Scientist: The target is an HTH marR-type domain-containing protein from Virgisporangium.

Target sequence: MALVSDVHLARLLLRAIRAVQATYIDRLQQRGHPGVRTGHIPVFAGLDPGGTRITDLAARAGITRQMMGRLVRELVDLGYLSAESDPKDQRAVIVSMTDRGRAFGHEAGQIMGELEDEYGDLLEDPGLRTLKHGLATIIDRAAAPSAASPSA

Starting minibinder: SDDAEELARRAREAEFRIFFLDLYIADVQEAYDDAPGDEPKAARLRRILANASPRENEASRTYEELIERLRR

The two are predicted to dock like this:
């Protein structure tokens, strides 16, 4: 415990989020989605609910349109995405989630729930609950509005 | 009710978007921290973060609004 108290909270949070996310990615790949690679994450992160142009996905990911086209084609071939030409602009390709893509997202949420259970066991009651409450309190304080707001 | 089921579906969709945005932001932040002295790479990673962070905030607000509506 003394060694942990020597590490600033912000450093612990950074290291913890990296560890949780690495564990999560390993499980996602092991659980029926081995064709989805870390290189595909920018594609899913860039999608809007109504669909997204490949040029916008490329800009959001910081890669060429040609490279994004390759990544999207891989995910289309795996059945997670669909890509269709915009009827108003033949050069524009709109990328959308398929039902399989949405099912993949649901499965991702299930893995996060399993990690919650494991962390609850690891930290023992009420360890995880106390940790989450403390984090939420810090987040809420940072988001608190100015006291200068006038009342009506 | 059918309205509550639709709100729940939209909330799960927002949560999925938040999850991938957070994963991506964390990966990009780690890569940025590991790229001292490689300015072309650092500039690209900064642009990615500048695009992703507002979208994560918007998705988080959408999720919170949908959850609040479900509780009422």
């Amino acid at each position: 415990m003394a060694l942990v108290s020597d590490v600033h909270l912000a450093r612990l949070l950074l290291r913890a989020i990296r560890a949780v996310q690495a564990t999560y990615i390993d499980r996602l790949q092991q659980r029926g989605h081995p064709g989805v690679r870390t290189g595909h994450i920018p594609v899913f992160a860039g999608l809007d609910p109504g669909g997204t142009r490949i040029t916008d996905l490329a800009a959001r990911a910081g890669i060429t349109r040609q490279m994004m086209g390759r990544l999207v084609r891989e995910l289309v071939d795996l059945g997670y995405l669909s890509a269709e030409s915009d009827p108003k602009d033949q050069r524009a390709v709109i990328v959308s989630m398929t039902d399989r893509g949405r099912a993949f997202g649901h499965e991702a949420g299930q893995i996060m729930g399993e990690l919650e259970d494991e962390y609850g066991d690891l930290l023992e009651d009420p360890g995880l609950r106390t940790l989450k409450h403390g984090l939420a309190t810090i987040i809420d304080r940072a988001a608190a509005p100015s006291a200068a707001s006038p009342s009506a | 009710s059918d309205d509550a089921e639709e709100l729940a579906r939209r909330a799960r969709e927002a949560e999925f978007r938040i999850f991938f945005l957070d994963l991506y932001i964390a990966d990009v932040q780690e890569a940025y921290d590991d790229a001292p002295g490689d300015e072309p790479k650092a500039a690209r990673l900064r642009r990615i973060l500048a695009n992703a962070s507002p979208r994560e905030n918007e998705a988080s607000r959408t999720y919170e609004e949908l959850i609040e509506r479900l509780r009422r």

Colleague: Every structure and binding outcome here is a computed prediction, not a measurement.

Scientist: The first round changes the binder's F to I at position 19 and L to F at position 23. What happens?

Colleague: Predicted binding is stronger, and this becomes the parent sequence for further mutations. Both positions lie in the binder's first helix. I19 keeps target Y24 and M112 but loses A108. F23 retains the leucine's contacts with target Q21 and Y24 and adds I17, I41 and M112. The larger ring plausibly fills this mostly hydrophobic patch better, though neither mutation is tested alone.

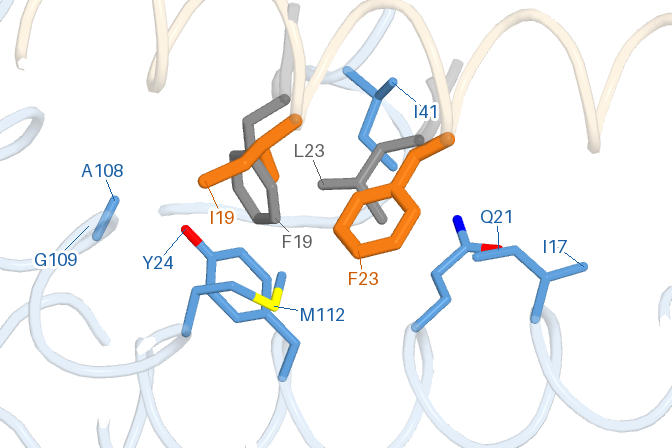
F to I at position 19 and L to F at position 23, with old side chains gray, new ones orange, and target residues including I17, Y24 and M112 blue. These views use one predicted model apiece and draw its polar contacts as dashes; the description keeps to bonds found in a majority of the models.

Scientist: What about F to K at position 20 with E to Q at position 30?

Colleague: Predicted binding is far weaker, with no reliable pose, so both are dropped. Binder F20 rests against target I41, F44, A45 and F104, while E30 forms a salt bridge with target R18. Putting a charge in a hydrophobic site and neutralizing that bridge could both hurt.

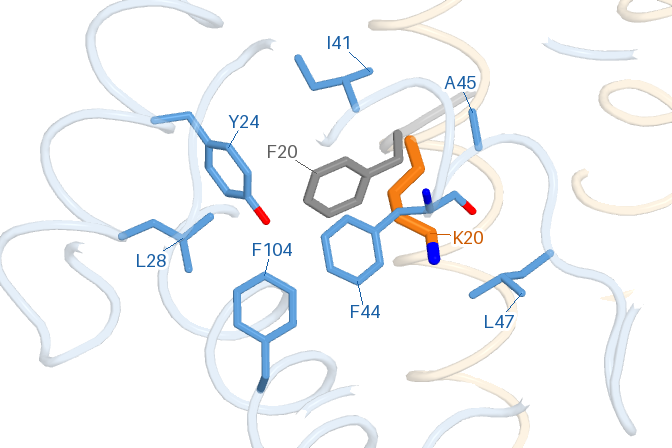
F to K at position 20, overlaid on the parent's pose near target I41, F44 and F104.

Scientist: And F to L at position 20 alone?

Colleague: That weakens predicted binding, so F20 stays. Leucine is hydrophobic, but its short, branched shape may fit poorly against target I41, F44 and A45. The binder's placement is too uncertain to confirm this.

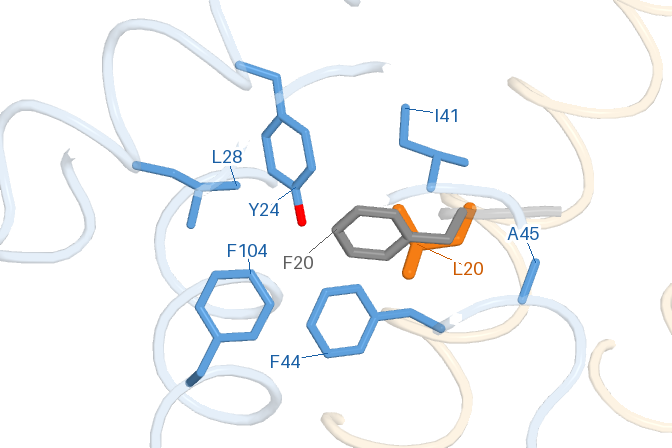
F to L at position 20, near target I41, F44, A45 and F104.

Scientist: Next is F to Y at position 16 with E to Y at position 30.

Colleague: Binding is predicted to be weaker, and the parent sequence stands. Y16 keeps target M97 and G105 but loses F44, F104 and A108, perhaps because its hydroxyl suits that nonpolar site poorly. Y30 touches target R18 without the salt bridge. Binder R44 also loses its hydrogen bond to the backbone of target G62.

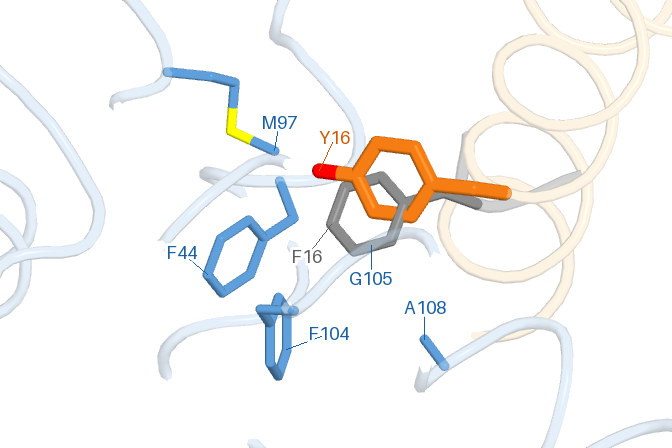
F to Y at position 16, near target F44, M97 and F104.

Scientist: How do I to V at position 19 and L to A at position 21 fare?

Colleague: They give weaker predicted binding and are discarded. V19 still meets target Y24 and M112, but A21 only grazes target A45, where leucine sits snugly. Both side chains shrink, so they probably bury less hydrophobic surface.

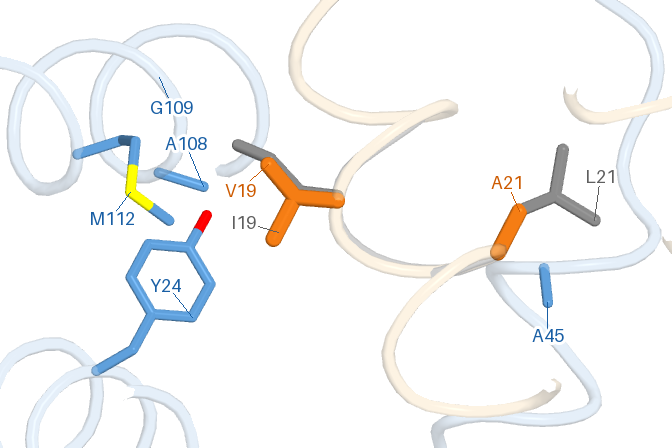
I to V at position 19 and L to A at position 21, near target Y24, A45 and M112.

Scientist: What does Y to H at position 24 of the binder do?

Colleague: It strengthens predicted binding and is carried forward. Histidine keeps target P42 and A45, gives up packing with I41 and A61, and hydrogen-bonds to the backbone of R60 instead of A61. A smaller polar ring may fit more easily, but the contacts don't clearly explain the gain.

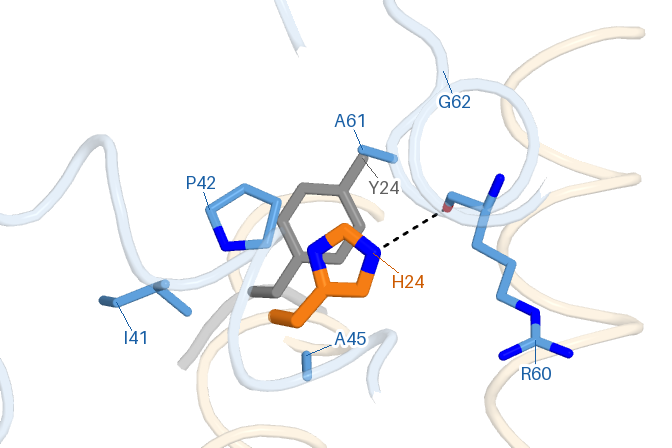
Y to H at position 24, near target P42, A45, R60 and A61.

Scientist: Then L to G at position 21 with F to Y at position 23?

Colleague: Predicted binding is much weaker, without a dependable pose, and neither is kept. Glycine removes the side chain touching target A45 and tends to destabilize helices. Tyrosine adds a hydroxyl to a ring lying against target I17, I41 and M112. Either could be responsible.

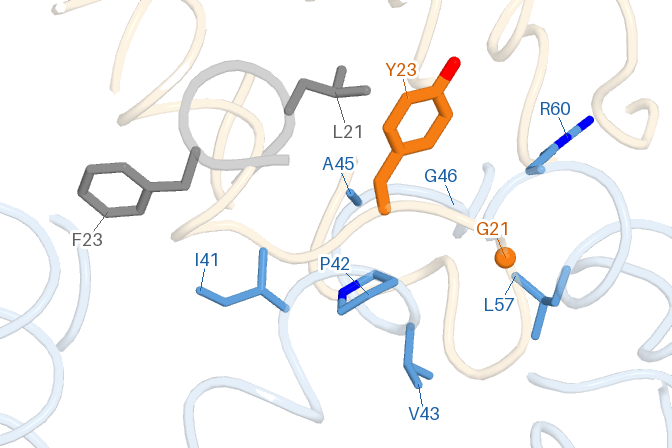
L to G at position 21 and F to Y at position 23, overlaid on the parent's pose near target I41, P42 and A45.

Scientist: This round combines E to D at position 13, F to M at position 20 and Y to H at position 32.

Colleague: The combination has far weaker predicted binding, leaving the parent sequence unchanged. Binder F20 touches target Y24, I41, F44 and A45, whereas binder E13 and Y32 have no steady partners on the target. With no trustworthy pose for the variant, the loss cannot be assigned to any one mutation.

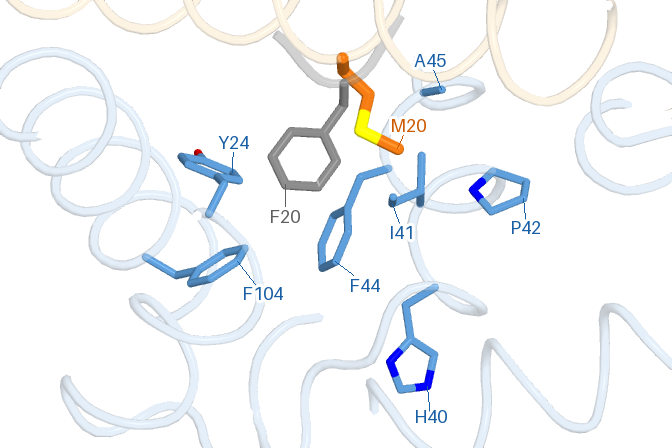
F to M at position 20, overlaid on the parent's pose near target Y24, I41 and F44.

Scientist: What follows from R to P at position 17 and R to N at position 55?

Colleague: Much weaker predicted binding and an uncertain pose, so both arginines stay. Binder R17 touches target P49. R55, in the second helix, forms a salt bridge with target D48 and hydrogen-bonds to the backbone of A45, G46 and L47. Asparagine lacks that reach and charge, and proline probably disrupts the first helix.

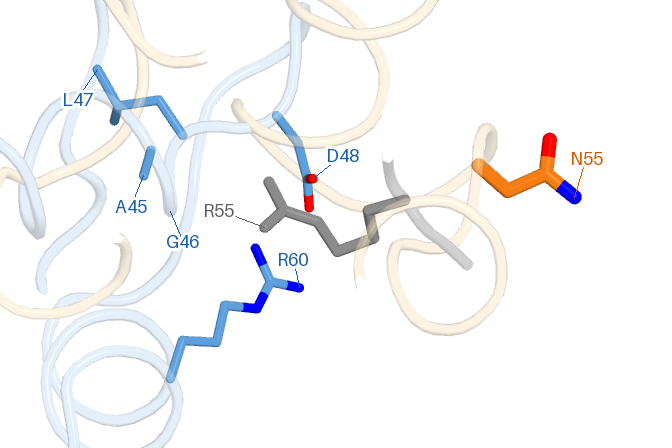
R to N at position 55, overlaid on the parent's pose near target A45, G46, L47 and D48.

Scientist: How about D to N at position 27 with I to V at position 48?

Colleague: Predicted binding is stronger, and both join the parent sequence. Where D27 only brushes target Q21 and I41, N27 hydrogen-bonds to Q21. On the second helix, I48 touches target A61 and G62, while V48 meets R60. An amide can both donate and accept hydrogen bonds, which may help, but the two effects aren't separated.

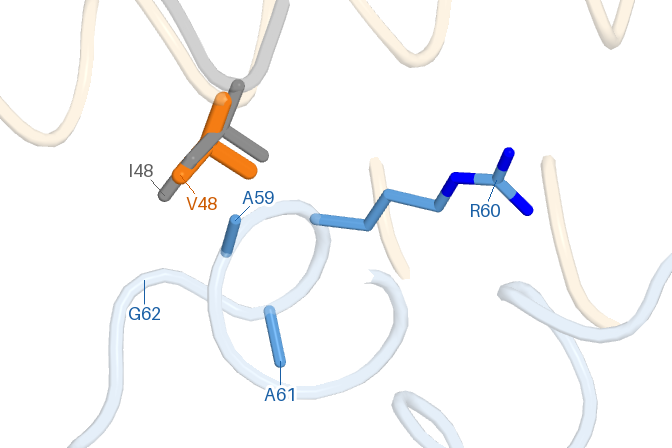
I to V at position 48, near target R60, A61 and G62.

Scientist: And F to A at position 20 with L to R at position 21?

Colleague: Expected binding is far weaker, with no credible placement, and the pair is dropped. Alanine likely leaves a gap where the ring meets target Y24, I41, F44, A45 and F104. Arginine brings a charge to the nonpolar contact with target A45.

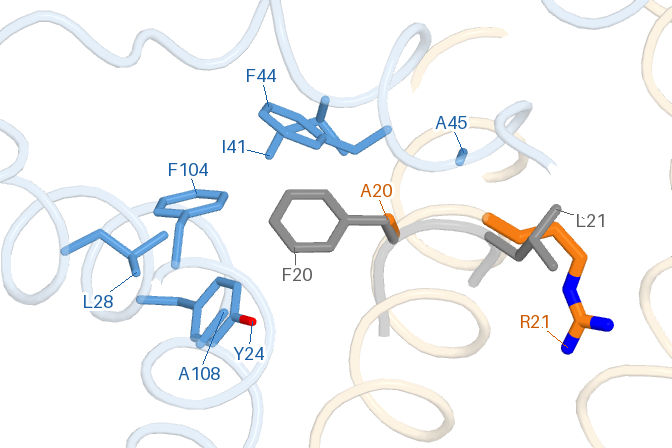
F to A at position 20 and L to R at position 21, near target I41, F44 and A45.

Scientist: Suppose L to R at position 21 comes with F to I at position 16 instead.

Colleague: Predicted binding is again far weaker and the pose unresolved, so neither survives. Isoleucine may not cover the surface that binder F16 spans, across target F44, M97, F104, G105 and A108. However, the arginine shared by these two rounds could contribute to both losses.

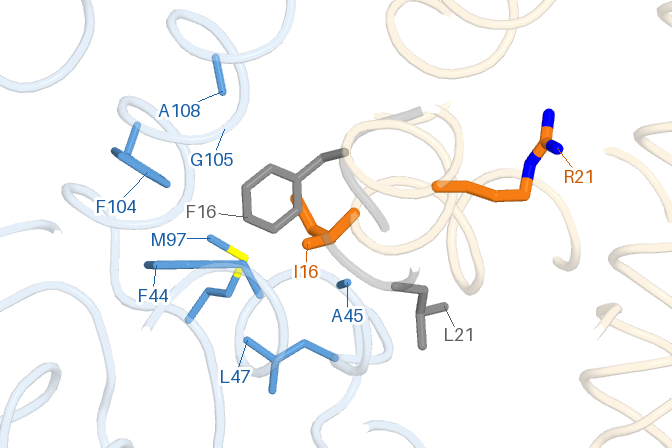
F to I at position 16 and L to R at position 21, near target F44, A45, M97 and F104.

Scientist: What about E to Q at position 15 and I to L at position 19?

Colleague: Predicted binding is about the same, and the parent sequence is retained. E15 scarcely reaches target G109, and Q15 has no steady contact. Leucine meets target Y24 and M112 as isoleucine does, suggesting either shape serves.

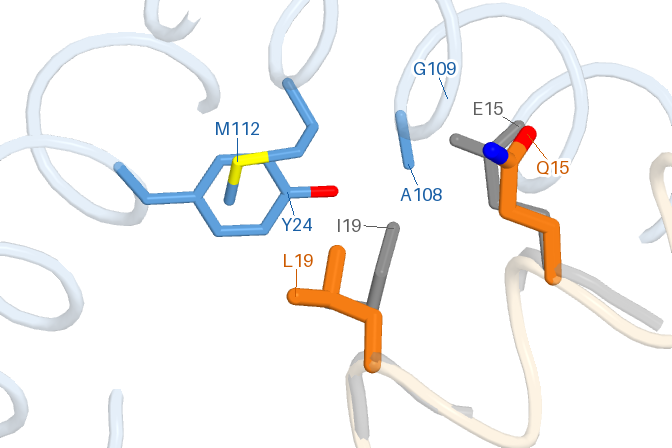
E to Q at position 15 and I to L at position 19, near target Y24, G109 and M112.

Scientist: Next come F to V at position 16, F to V at position 23 and V to T at position 48.

Colleague: These make predicted binding far weaker and are discarded. No reliable pose emerges. Valines probably underfill the sites of both rings, around target F44 and F104 for position 16, and I17, V20 and M112 for position 23. Threonine also adds polarity where binder V48 meets target R60.

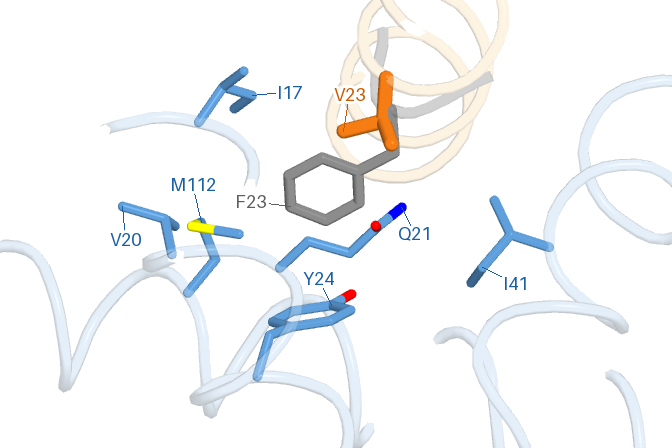
F to V at position 23, near target I17, V20, Y24 and M112.

Scientist: What does R to K at position 12 do?

Colleague: It leaves predicted binding essentially unchanged, so R12 stays. Both long, positive side chains lie against target H106. Binder R55 loses its hydrogen bond to the backbone of target L47, at no evident cost.

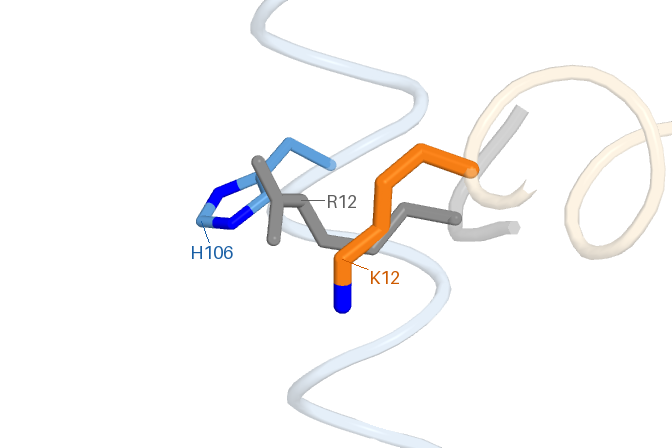
R to K at position 12, beside target H106.

Scientist: And R to I at position 17?

Colleague: Here predicted binding is weaker, and arginine is retained. R17 lightly touches target L47 and P49, while isoleucine only skims L47. Binder H24 gains contact with target A61, and binder R55 loses its bond to target L47. That bond is also lost in the previous round, so these small shifts don't readily explain the result.

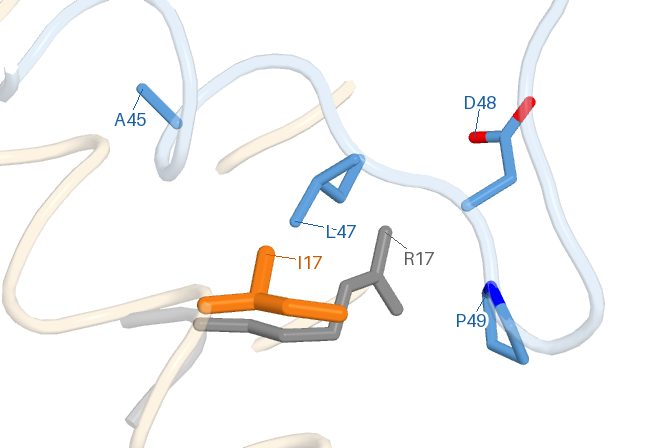
R to I at position 17, near target L47, D48 and P49.

Scientist: How do L to F at position 21 and F to M at position 23 turn out?

Colleague: Modelled binding is much weaker, so neither is adopted. F21 hardly reaches target A45. M23 keeps target Q21, Y24 and I41 but loses I17, V20 and M112. Although binder H24 gains packing and a backbone hydrogen bond with target A61, V48 loses target R60, and R55 loses its bonds to target A45 and G46. The binder may be sitting differently.

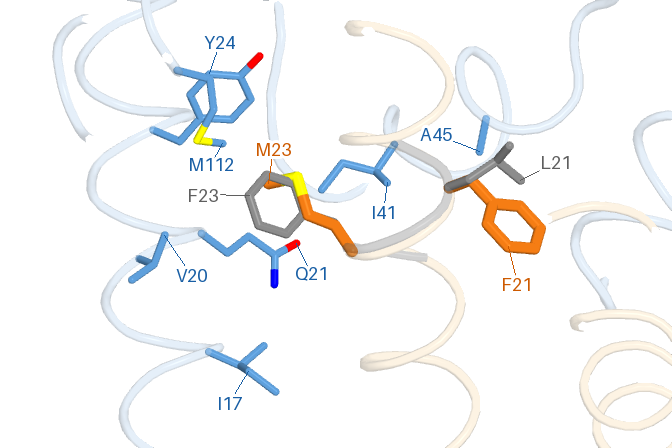
L to F at position 21 and F to M at position 23, near target I17, V20, A45 and M112.

Scientist: What about R to D at position 9, E to D at position 13 and F to M at position 20?

Colleague: Predicted binding is stronger, and all three are kept. R9 has no steady contact, but D9 lies against target H106 and hydrogen-bonds to it through its own backbone. Where E13 only grazes target R102, D13 forms a salt bridge with it and a hydrogen bond to H106. M20 keeps target I41, F44 and A45 but loses Y24 and F104.

The new polar contacts may outweigh that lost packing. D13 and M20 also appear in the earlier, unfavorable round with H32, on a different parent sequence and without D9, so their value seems to depend on context.

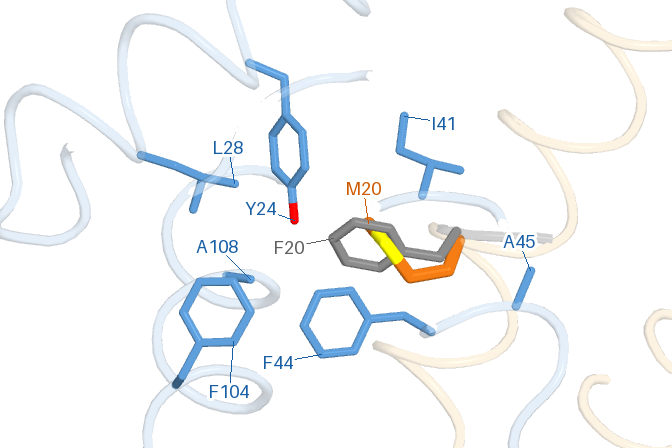
F to M at position 20, near target I41, F44, A45 and F104.

Scientist: Which design is best overall?

Colleague: This last one, with far stronger predicted binding than the start. It carries the new residues D9, D13, I19, M20, F23, H24, N27 and V48.

Final sequence: SDDAEELADRARDAEFRIIMLDFHIANVQEAYDDAPGDEPKAARLRRVLANASPRENEASRTYEELIERLRR

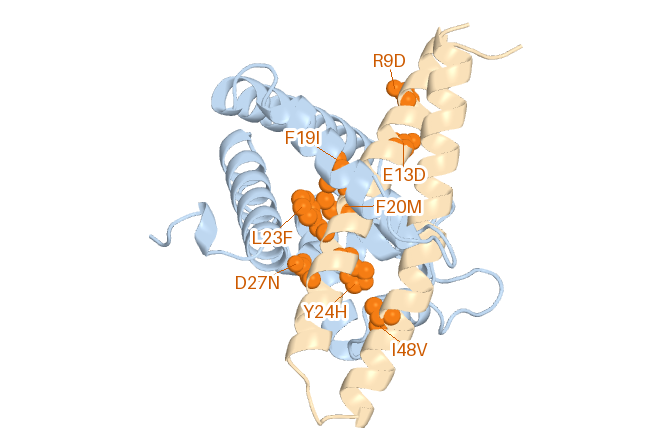
The final complex, with the target pale blue, the binder pale orange, and side chains that differ from the start as orange spheres.

Scientist: So what does this target want from a binder?

Colleague: The predictions favor a hydrophobic face on the first helix, with F16 against target F44, M97 and F104, and F23 against target I17, V20, Y24, I41 and M112. Position 19 takes isoleucine or leucine, and position 21 does best as leucine. Position 20 suits phenylalanine, or methionine in the company of D9 and D13.

Around that face, they favor matched polar partners: binder D9 and D13 near target H106 and R102, H24 beside target P42 and A45, N27 with target Q21, and E30 with target R18. On the second helix, R44 bonds to the backbone of target G62, V48 rests on target R60 and A61, and R55 engages target D48 and the neighboring backbone.

They disfavor lysine, leucine or alanine at binder position 20, replacing the phenylalanines at 16 and 23, losing R17 or R55, and putting glycine or proline in the first helix. Most of those warnings come from combined mutations, so they are less certain for any single residue.